# Nanobody substitutions against a ring hydroxylase domain protein

The target was a homotrimeric ring hydroxylase catalytic domain-containing protein from Pseudomonadota.

Target sequence: MGNKIGWDHKSKWTIGNAEWKSTVRNVFRNPDRITRDGSRFVYEKTLPRTVGRTPEGEALTKVRVVVESNGDLVTAFPQSVFRDVKTTDLIL

Starting nanobody, numbered sequentially rather than by an antibody scheme: QVQLVESGGALVQPGGSLRLSCAASGFTDRGFFARWYRQAPGKEREWVAGMIIIPGSPSYEDSVKGRFTISRDDARNTVYLQMNSLKPEDTAVYYCNVGPFLDYWGQGTQVTVSS

Co-folded model of the target and the binder:
Amino acid sequence: MGNKIGWDHKSKWTIGNAEWKSTVRNVFRNPDRITRDGSRFVYEKTLPRTVGRTPEGEALTKVRVVVESNGDLVTAFPQSVFRDVKTTDLIL
Amino acid sequence: QVQLVESGGALVQPGGSLRLSCAASGFTDRGFFARWYRQAPGKEREWVAGMIIIPGSPSYEDSVKGRFTISRDDARNTVYLQMNSLKPEDTAVYYCNVGPFLDYWGQGTQVTVSS
Repeated sequence: MGNKIGWDHKSKWTIGNAEWKSTVRNVFRNPDRITRDGSRFVYEKTLPRTVGRTPEGEALTKVRVVVESNGDLVTAFPQSVFRDVKTTDLIL
Repeated sequence: QVQLVESGGALVQPGGSLRLSCAASGFTDRGFFARWYRQAPGKEREWVAGMIIIPGSPSYEDSVKGRFTISRDDARNTVYLQMNSLKPEDTAVYYCNVGPFLDYWGQGTQVTVSS
């Protein structure tokens, strides 16, 4: 289902495979924040609906998409908060 | 919807130069990747060069480093691949792609390097 890449034991997608891909594209195309993580880039967005839940049942509306410098997808998963980053890693 | 149009392919002599264009619509500048792949007859499509548009972070496959340069025209939402010192092994159909998935391809543009 939609949790095949970058499984996070703390949170799980609650959307299907087709919706997962379109969600990842939406985050990628129109991110709220882009940060650097070494050679990788991290795109984050808050969505207007639930896309995942924690094991405790908390609804998750934030998504993190990690790509390599060549644009290859590393992982994508729902999150409760954006990354804690240094100012020097903030791109957008 | 994302739409991609490649152009600029031609027949050139070894050592020659070409500039390829990839015009994209339906993206914001903030999240747009442009990646160039190429496919020679009977071979798998292979990655050549890519650019994270913000902050303009290019990367290259080793065999093209120093010869190819990827760049962007912000006003036209177009990414270019400048190809210098062309070799016969650069002969291929060149495709652009926007990440993060390997779907959504243009029709490609043919580059032929032949004496």

All structures and outcomes here were predicted by computation, and none was measured.

Mutant 1. The binder's Phe33 in CDR1 was changed to Gln, and Gly99 in CDR3 to Trp. Phe33 had rested on target Phe28 and Gly71, while Gly99 had only grazed target Phe28. The pair was expected to weaken binding severely, and the starting sequence remained the working design. No reliable placement on the target emerged. Losing an aromatic contact or forcing a large ring into a glycine's space could each have been responsible.

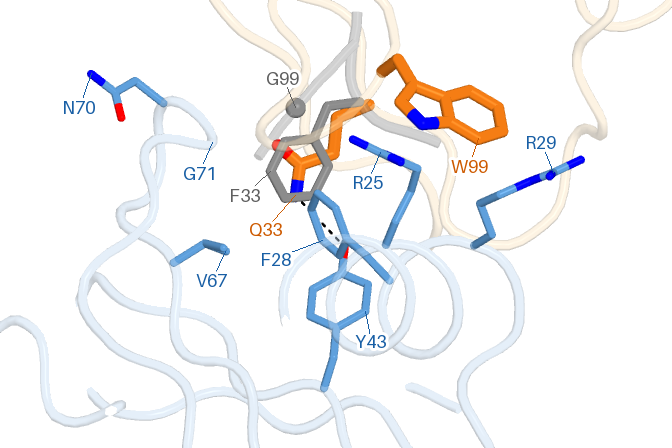
Phe33 to Gln and Gly99 to Trp near target Phe28, Val67 and Gly71, with old side chains gray, new ones orange and target residues blue. These views use one predicted model apiece and draw its polar contacts as dashes; only those that persist from model to model count as bonds in the text.

Mutant 2. Ala34 in the binder's CDR1, which had no consistent target contact, was changed to Met. Following this substitution, the binder was predicted to bind more strongly, and it became the working design. Met34 did not engage the target either, but binder Phe32 now lay against Phe28 and Arg29 of a target helix. This position usually faces a nanobody's core, so the longer side chain may have helped by supporting CDR1 from behind.

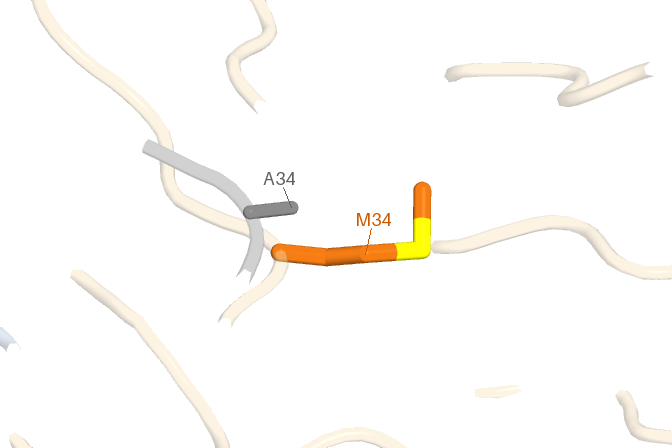
Ala34 to Met, with no target residue near enough to draw.

Mutant 3. Leu102 in the binder's CDR3, which just brushed target Arg25, was changed to Phe. Once this was done, the modelled interaction was badly undermined, and Leu was kept. The new ring lay against target Arg25, Phe28 and Arg29, and the backbone of binder Phe101 gained a hydrogen bond to target Arg25. These added contacts did not explain the result.

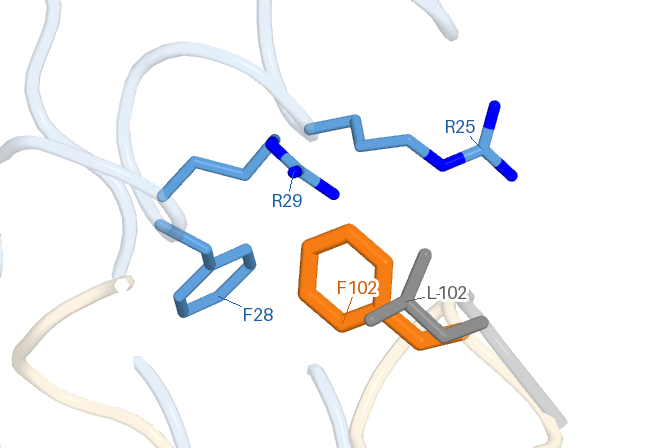
Leu102 to Phe beside target Arg25, Phe28 and Arg29.

Mutant 4. The binder's Gly31 in CDR1 became Phe, and Pro55 in CDR2 became Ile. The backbone of Gly31 had hydrogen-bonded to target Tyr43 and the backbone of target Phe28, and Pro55 had touched target Ile91. In simulations, this mutant was predicted to bind more favorably than the working design, and replaced it. Phe31 gave up the Phe28 bond, kept the Tyr43 bond and settled against target Pro31, Ile34 and Leu92, while Ile55 stayed on target Ile91. Covering that nonpolar patch was a plausible source of the gain, although neither substitution was tested alone.

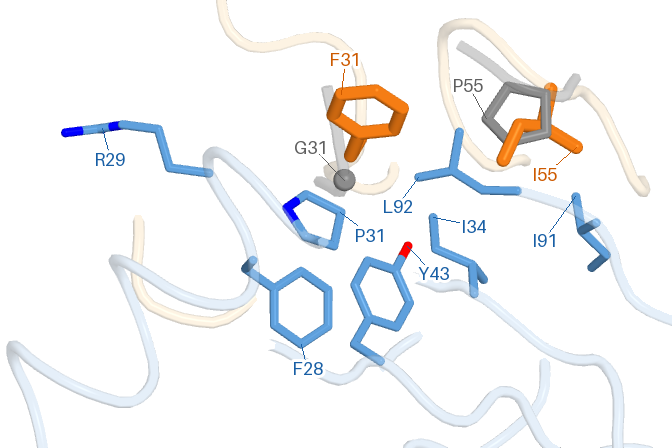
Gly31 to Phe and Pro55 to Ile with target Pro31, Ile34, Tyr43, Ile91 and Leu92.

Mutant 5. In the binder's CDR1, Arg30 was changed to Gly and Phe32 to Pro. Arg30 by now had no stable contact, and Phe32 lay on target Phe28 and Arg29. The pair was a predicted loss for binding and was dropped. Gly30 grazed target Arg29, and Pro32 reached target Phe28, Arg29, Pro31 and Tyr43. However, the binder shifted, breaking the salt bridge from its Asp29 to target Arg29 and parting its Phe31 from target Pro31. Glycine loosens a backbone and proline constrains it, so either may have reshaped the loop.

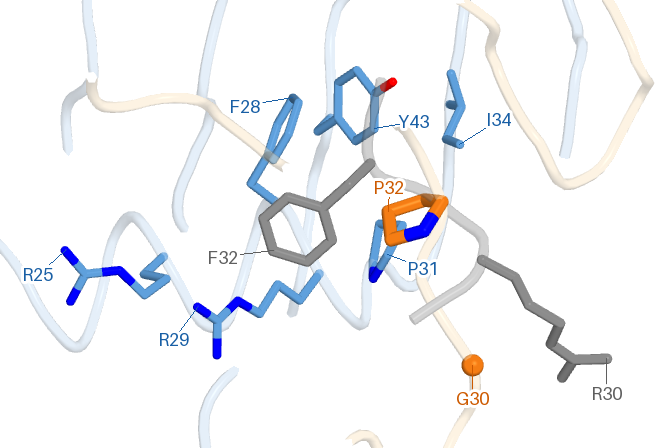
Arg30 to Gly and Phe32 to Pro near target Phe28, Arg29, Pro31 and Tyr43.

Mutant 6. Binder Phe31, which covered target Pro31, Ile34 and Leu92 and hydrogen-bonded through its backbone to target Tyr43, was changed to Leu. This was expected to weaken binding, and Phe stayed. Leu31 held no lasting contact, the binder moved, and its Asp29 lost the salt bridge to target Arg29. Being hydrophobic was apparently not enough here, and the patch seemed to need the reach and flat face of a ring.

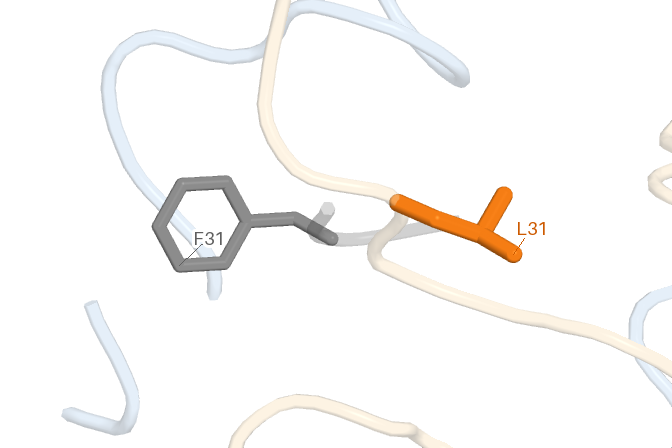
Phe31 to Leu, with no target residue within drawing range.

Mutant 7. The binder's Arg30 in CDR1 was changed to Gly, and Ile52 in CDR2 to Leu. Arg30 had no regular partner, and Ile52 rested on Phe41 in a target strand. Following these substitutions, the computed binding was weaker, and neither was kept. Leu52 touched target Phe28 as well as Phe41, and Gly30 skimmed target Arg29, but the binder shifted and its Phe31 left target Pro31 and Ile34. Gly30 had also accompanied a shift in mutant 5, which made a loosened CDR1 a possible cause.

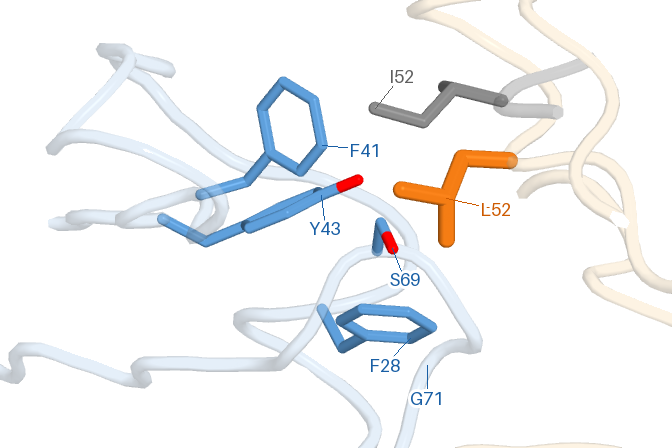
Ile52 to Leu near target Phe28, Phe41 and Tyr43.

Mutant 8. In the binder's CDR1, Asp29 became Ser and Phe31 became Ile. Asp29 had formed the salt bridge with target Arg29, and Phe31 had covered target Pro31, Ile34 and Leu92. Once both were changed, the predicted interaction was undermined, and the working design stood. Neither new residue held on to the target, and in the shifted complex binder Phe32 left target Phe28 and Arg29. Removing the charge and removing the ring could both have contributed.

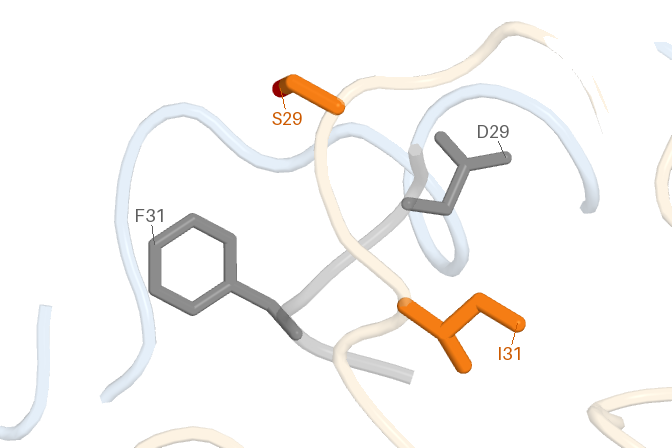
Asp29 to Ser and Phe31 to Ile, with no target residue close enough to appear.

Mutant 9. The binder's Phe32 in CDR1 was changed to Pro, and Ile52 in CDR2 to Phe. Phe32 had touched target Phe28 and Arg29, and Ile52 had touched target Phe41. In simulations, this mutant was predicted to bind less favorably than the working design, and it was set aside. Pro32 scarcely reached target Phe28. Phe52 spread across target Phe41, Val67, Ser69 and Gly71, while binder Ser57 and Ser59 lost their contacts with target Phe41 and Ser69, respectively. The ring may have crowded its neighbors, but the proline was also a suspect.

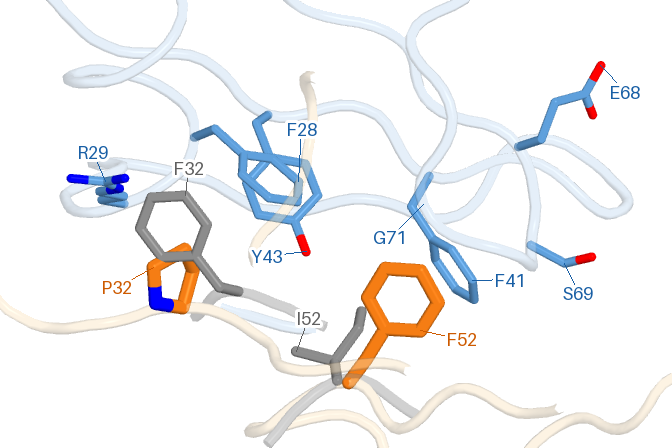
Phe32 to Pro and Ile52 to Phe with target Phe28, Phe41, Ser69 and Gly71.

Mutant 10. In the binder's CDR2, Ile52 was changed to Leu and Ser57 to Trp. Both had touched target Phe41, and Ser57 had also hydrogen-bonded to target Arg36. The pair was a predicted gain for binding and became the working design. Leu52 stayed on target Phe41, and Trp57 lay against both Arg36 and Phe41. Binder Phe101 gained target Val65 and Leu102 gained target Arg29, while binder Phe32 largely withdrew from the helix. A broad ring can cover an arginine and a phenylalanine together, which may have outweighed the lost hydrogen bond, though the share due to Leu52 was unknown.

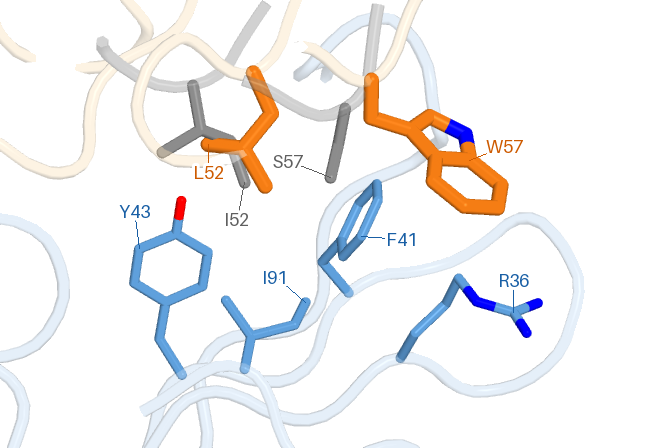
Ile52 to Leu and Ser57 to Trp by target Arg36 and Phe41.

Mutant 11. In the binder's CDR3, Pro100 and Phe101 were both changed to Arg. Pro100 had rested on target Phe28 and Gly71. Phe101 had nestled among target Val24, Arg25, Phe28, Val65 and Leu73, with a backbone hydrogen bond to Arg25. The pair was expected to weaken binding drastically and was rejected. The model could not place the mutant with confidence. Positive charges probably suited neither this largely nonpolar site nor the nearby target Arg25 and Arg29.

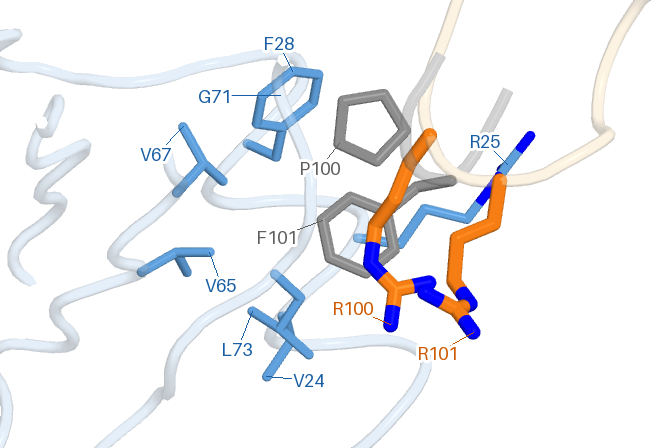
Pro100 to Arg and Phe101 to Arg, overlaid on the earlier complex with target Val24, Arg25, Phe28, Val65 and Leu73.

Mutant 12. The binder's Arg35 in CDR1 became Phe, and Leu52 in CDR2 reverted to Ile. Arg35 had made a salt bridge with target Asp72 and a hydrogen bond to the backbone of target Asn70, and Leu52 had touched target Phe41. Following these substitutions, predicted binding was weaker, and both were discarded. Ile52 kept the Phe41 contact. Phe35 lay on target Asn70 and Gly71 without the polar bonds, and binder Phe33 lost target Phe28, Asn70 and Gly71. This polar target loop likely preferred a charged hydrogen-bond donor, although position 35 was not changed alone.

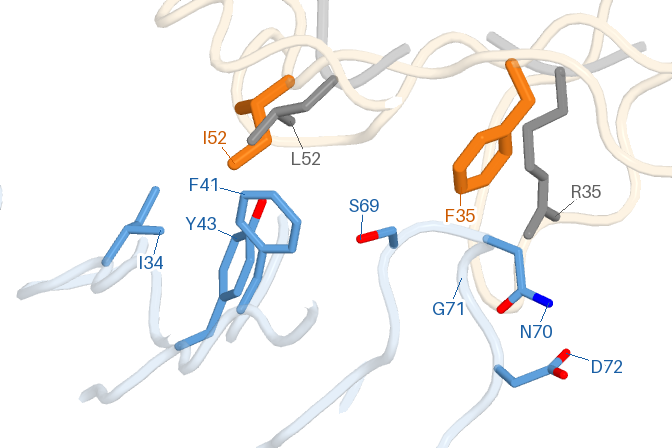
Arg35 to Phe and Leu52 to Ile near target Phe41, Asn70, Gly71 and Asp72.

Mutant 13. The binder's Phe32 in CDR1 was changed to Leu, and Ile55 in CDR2 to Asn. Phe32 now only brushed target Phe28, and Ile55 sat against target Ile91. Once both were changed, the computed interaction was weakened, so the working design was retained. Leu32 made fuller contact with target Phe28, but Asn55 hardly reached target Ile91, and binder Phe101 lost target Val65. A polar amide was probably a poor partner for isoleucine, though Leu32 could have shared the cost.

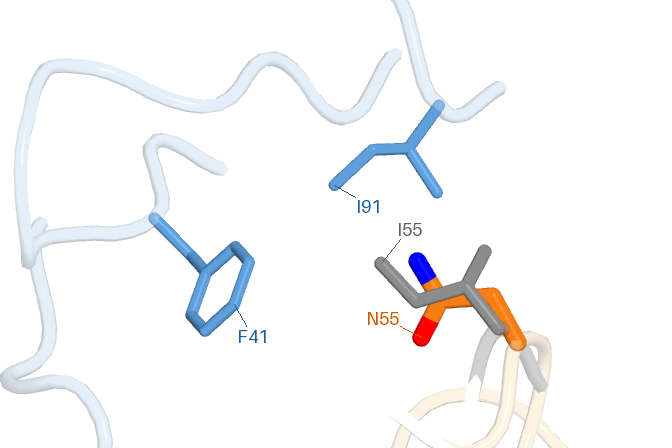
Ile55 to Asn with target Phe41 and Ile91.

Mutant 14. Binder Phe32, in marginal contact with target Phe28, was changed to Pro on its own. In simulations, the mutant was predicted to bind far less favorably than the working design, and it was not kept. Pro32 only grazed target Arg29. The binder shifted, its Asp29 lost the salt bridge, and its Phe31 left target Pro31 and Ile34. Since the old side chain had touched so little, proline probably distorted the CDR1 backbone, consistent with mutants 5 and 9.

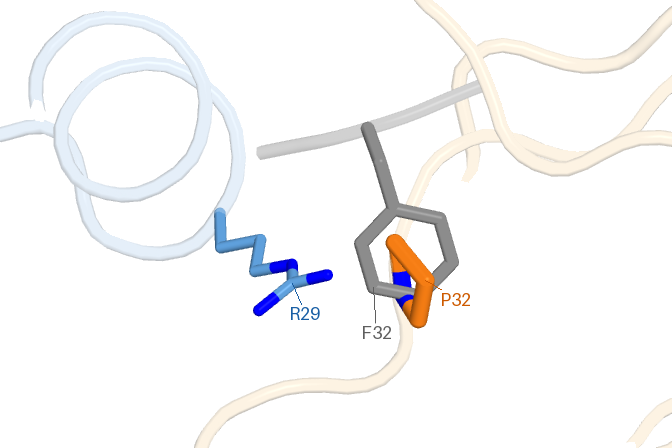
Phe32 to Pro near target Arg29.

Mutant 15. Trp57 in the binder's CDR2, which lay on target Arg36 and Phe41, was changed to Tyr. The substitution was predicted to be roughly binding-neutral, and Trp stayed in the working design. Tyr57 kept both contacts, suggesting that either aromatic face could cover this part of the target's strands.

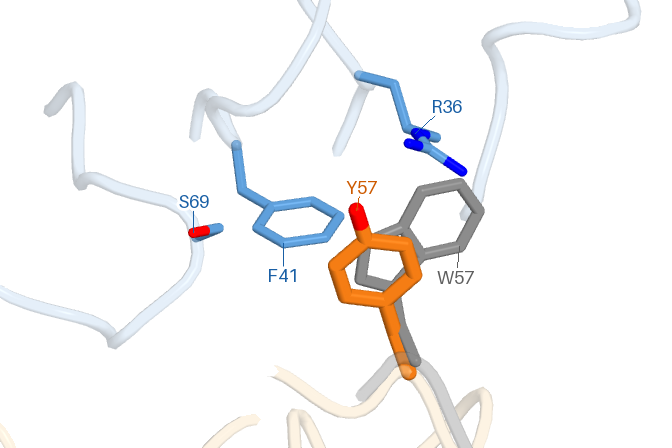
Trp57 to Tyr beside target Arg36 and Phe41.

Mutant 16. Ile55 in the binder's CDR2, which touched target Ile91, was changed to Tyr. This was expected to weaken binding, and Ile was retained. Tyr55 still rested on target Ile91, so the contacts offered no clear explanation. A compact nonpolar side chain may simply have fitted better than a long ring with a polar tip.

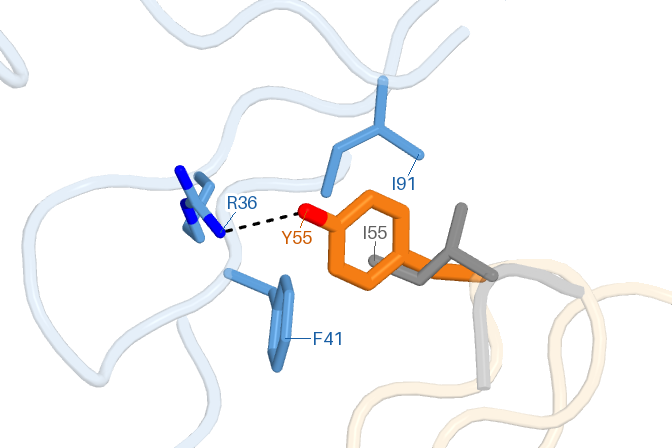
Ile55 to Tyr with target Arg36, Phe41 and Ile91.

Mutant 17. Leu102 in the binder's CDR3, now resting on target Arg29, was changed to Gln. Following this substitution, the binder was predicted to bind more weakly, and Leu stayed. Gln102 found no stable partner. Binder Asp103 gained a salt bridge with target Arg25, but Phe101 lost its backbone bond to that residue and Pro100 left target Gly71. Taken with mutant 3, this suggested that both the size and the nonpolar character of leucine helped seat CDR3 against the helix.

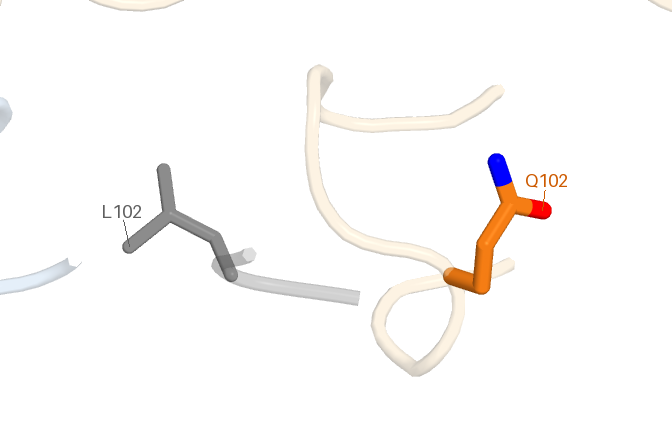
Leu102 to Gln, with no target residue near enough to show.

Mutant 18. The binder's Phe31 in CDR1 became Ile, and Leu102 in CDR3 became Lys. Phe31 had covered target Pro31, Ile34 and Leu92, and Leu102 had touched target Arg29. Once both were changed, the modelled interaction was severely undermined, and the pair was dropped. No dependable complex was obtained. Loss of the ring and a positive charge beside target Arg29 could both have played a part.

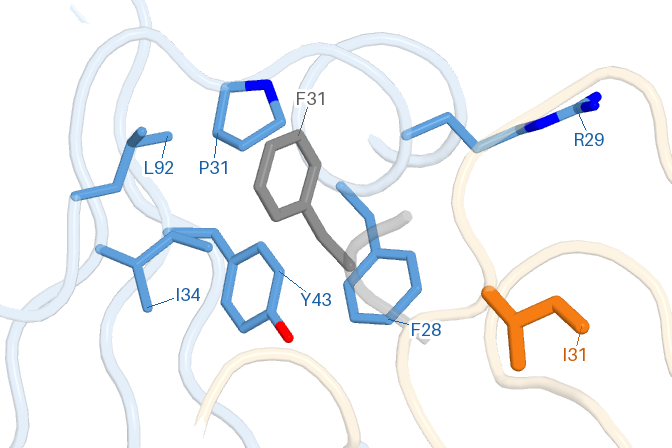
Phe31 to Ile, overlaid on the earlier complex with target Pro31, Ile34, Tyr43 and Leu92.

Mutant 19. Binder Phe31, on target Pro31, Ile34 and Leu92, was changed to Tyr. In simulations, this mutant was predicted to bind about as favorably as the working design, which kept Phe. Tyr31 preserved those contacts and the backbone hydrogen bond to target Tyr43. Set against the Leu and Ile mutants, this pointed to the ring as the feature that mattered, with a hydroxyl tolerated.

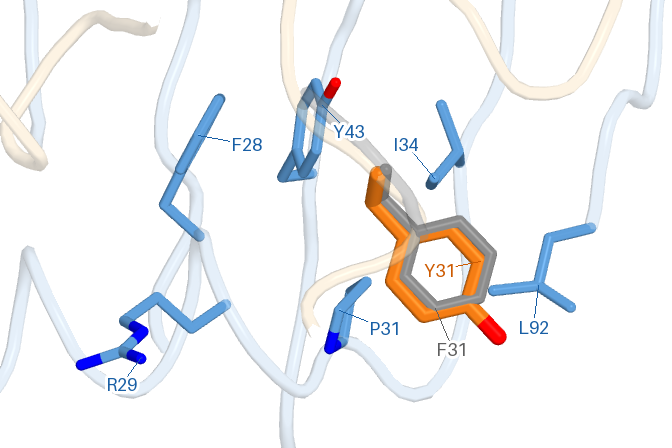
Phe31 to Tyr against target Pro31, Ile34, Tyr43 and Leu92.

The best design overall was mutant 10, carrying Gly31 to Phe, Ala34 to Met, Ile52 to Leu, Pro55 to Ile and Ser57 to Trp. It was predicted to bind far better than the starting nanobody, with a confidently modelled interface.

Final sequence: QVQLVESGGALVQPGGSLRLSCAASGFTDRFFFMRWYRQAPGKEREWVAGMLIIIGWPSYEDSVKGRFTISRDDARNTVYLQMNSLKPEDTAVYYCNVGPFLDYWGQGTQVTVSS

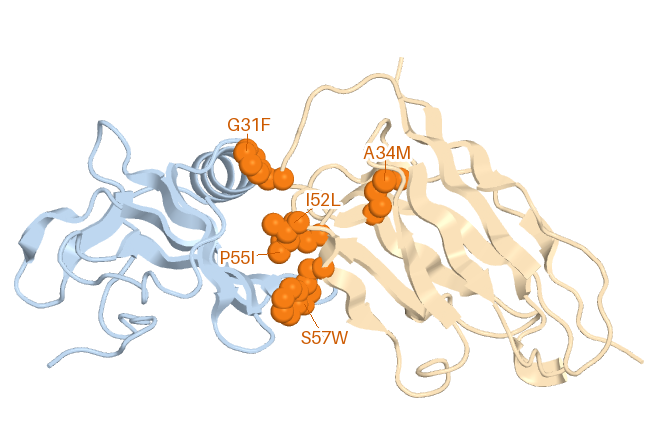
The whole final complex, with the target pale blue, the binder pale orange and side chains that differ from the start as orange spheres.

The predictions favored a binder that covered this target's nonpolar patches with aromatic rings. Phe or Tyr suited binder position 31, over target Pro31, Ile34 and Leu92, and Trp or Tyr suited position 57, over target Arg36 and Phe41. Binder Phe33 lay between target Phe28, Phe41 and the Asn70–Gly71 loop, while Pro100 and Phe101 covered the area around target Val24, Phe28, Val65 and Leu73, although these residues were only ever replaced in paired substitutions.

Aliphatic side chains were favored elsewhere in the binder: Leu52 on target Phe41, Ile55 on target Ile91, Leu102 on target Arg29, and Met34 as a likely support for CDR1. Complementary charges completed the interface, with binder Asp29 paired to target Arg29 and binder Arg35 to target Asp72.

The predictions disfavored Pro at binder position 32, an aliphatic residue at 31, Tyr at 55, and Phe or Gln at 102. On the less direct evidence of paired substitutions, they also argued against Gly at 30, Gln at 33, Trp at 99, Asn at 55, removing either salt bridge, and placing positive charges at 100 to 102, beside the target's arginine-bearing helix.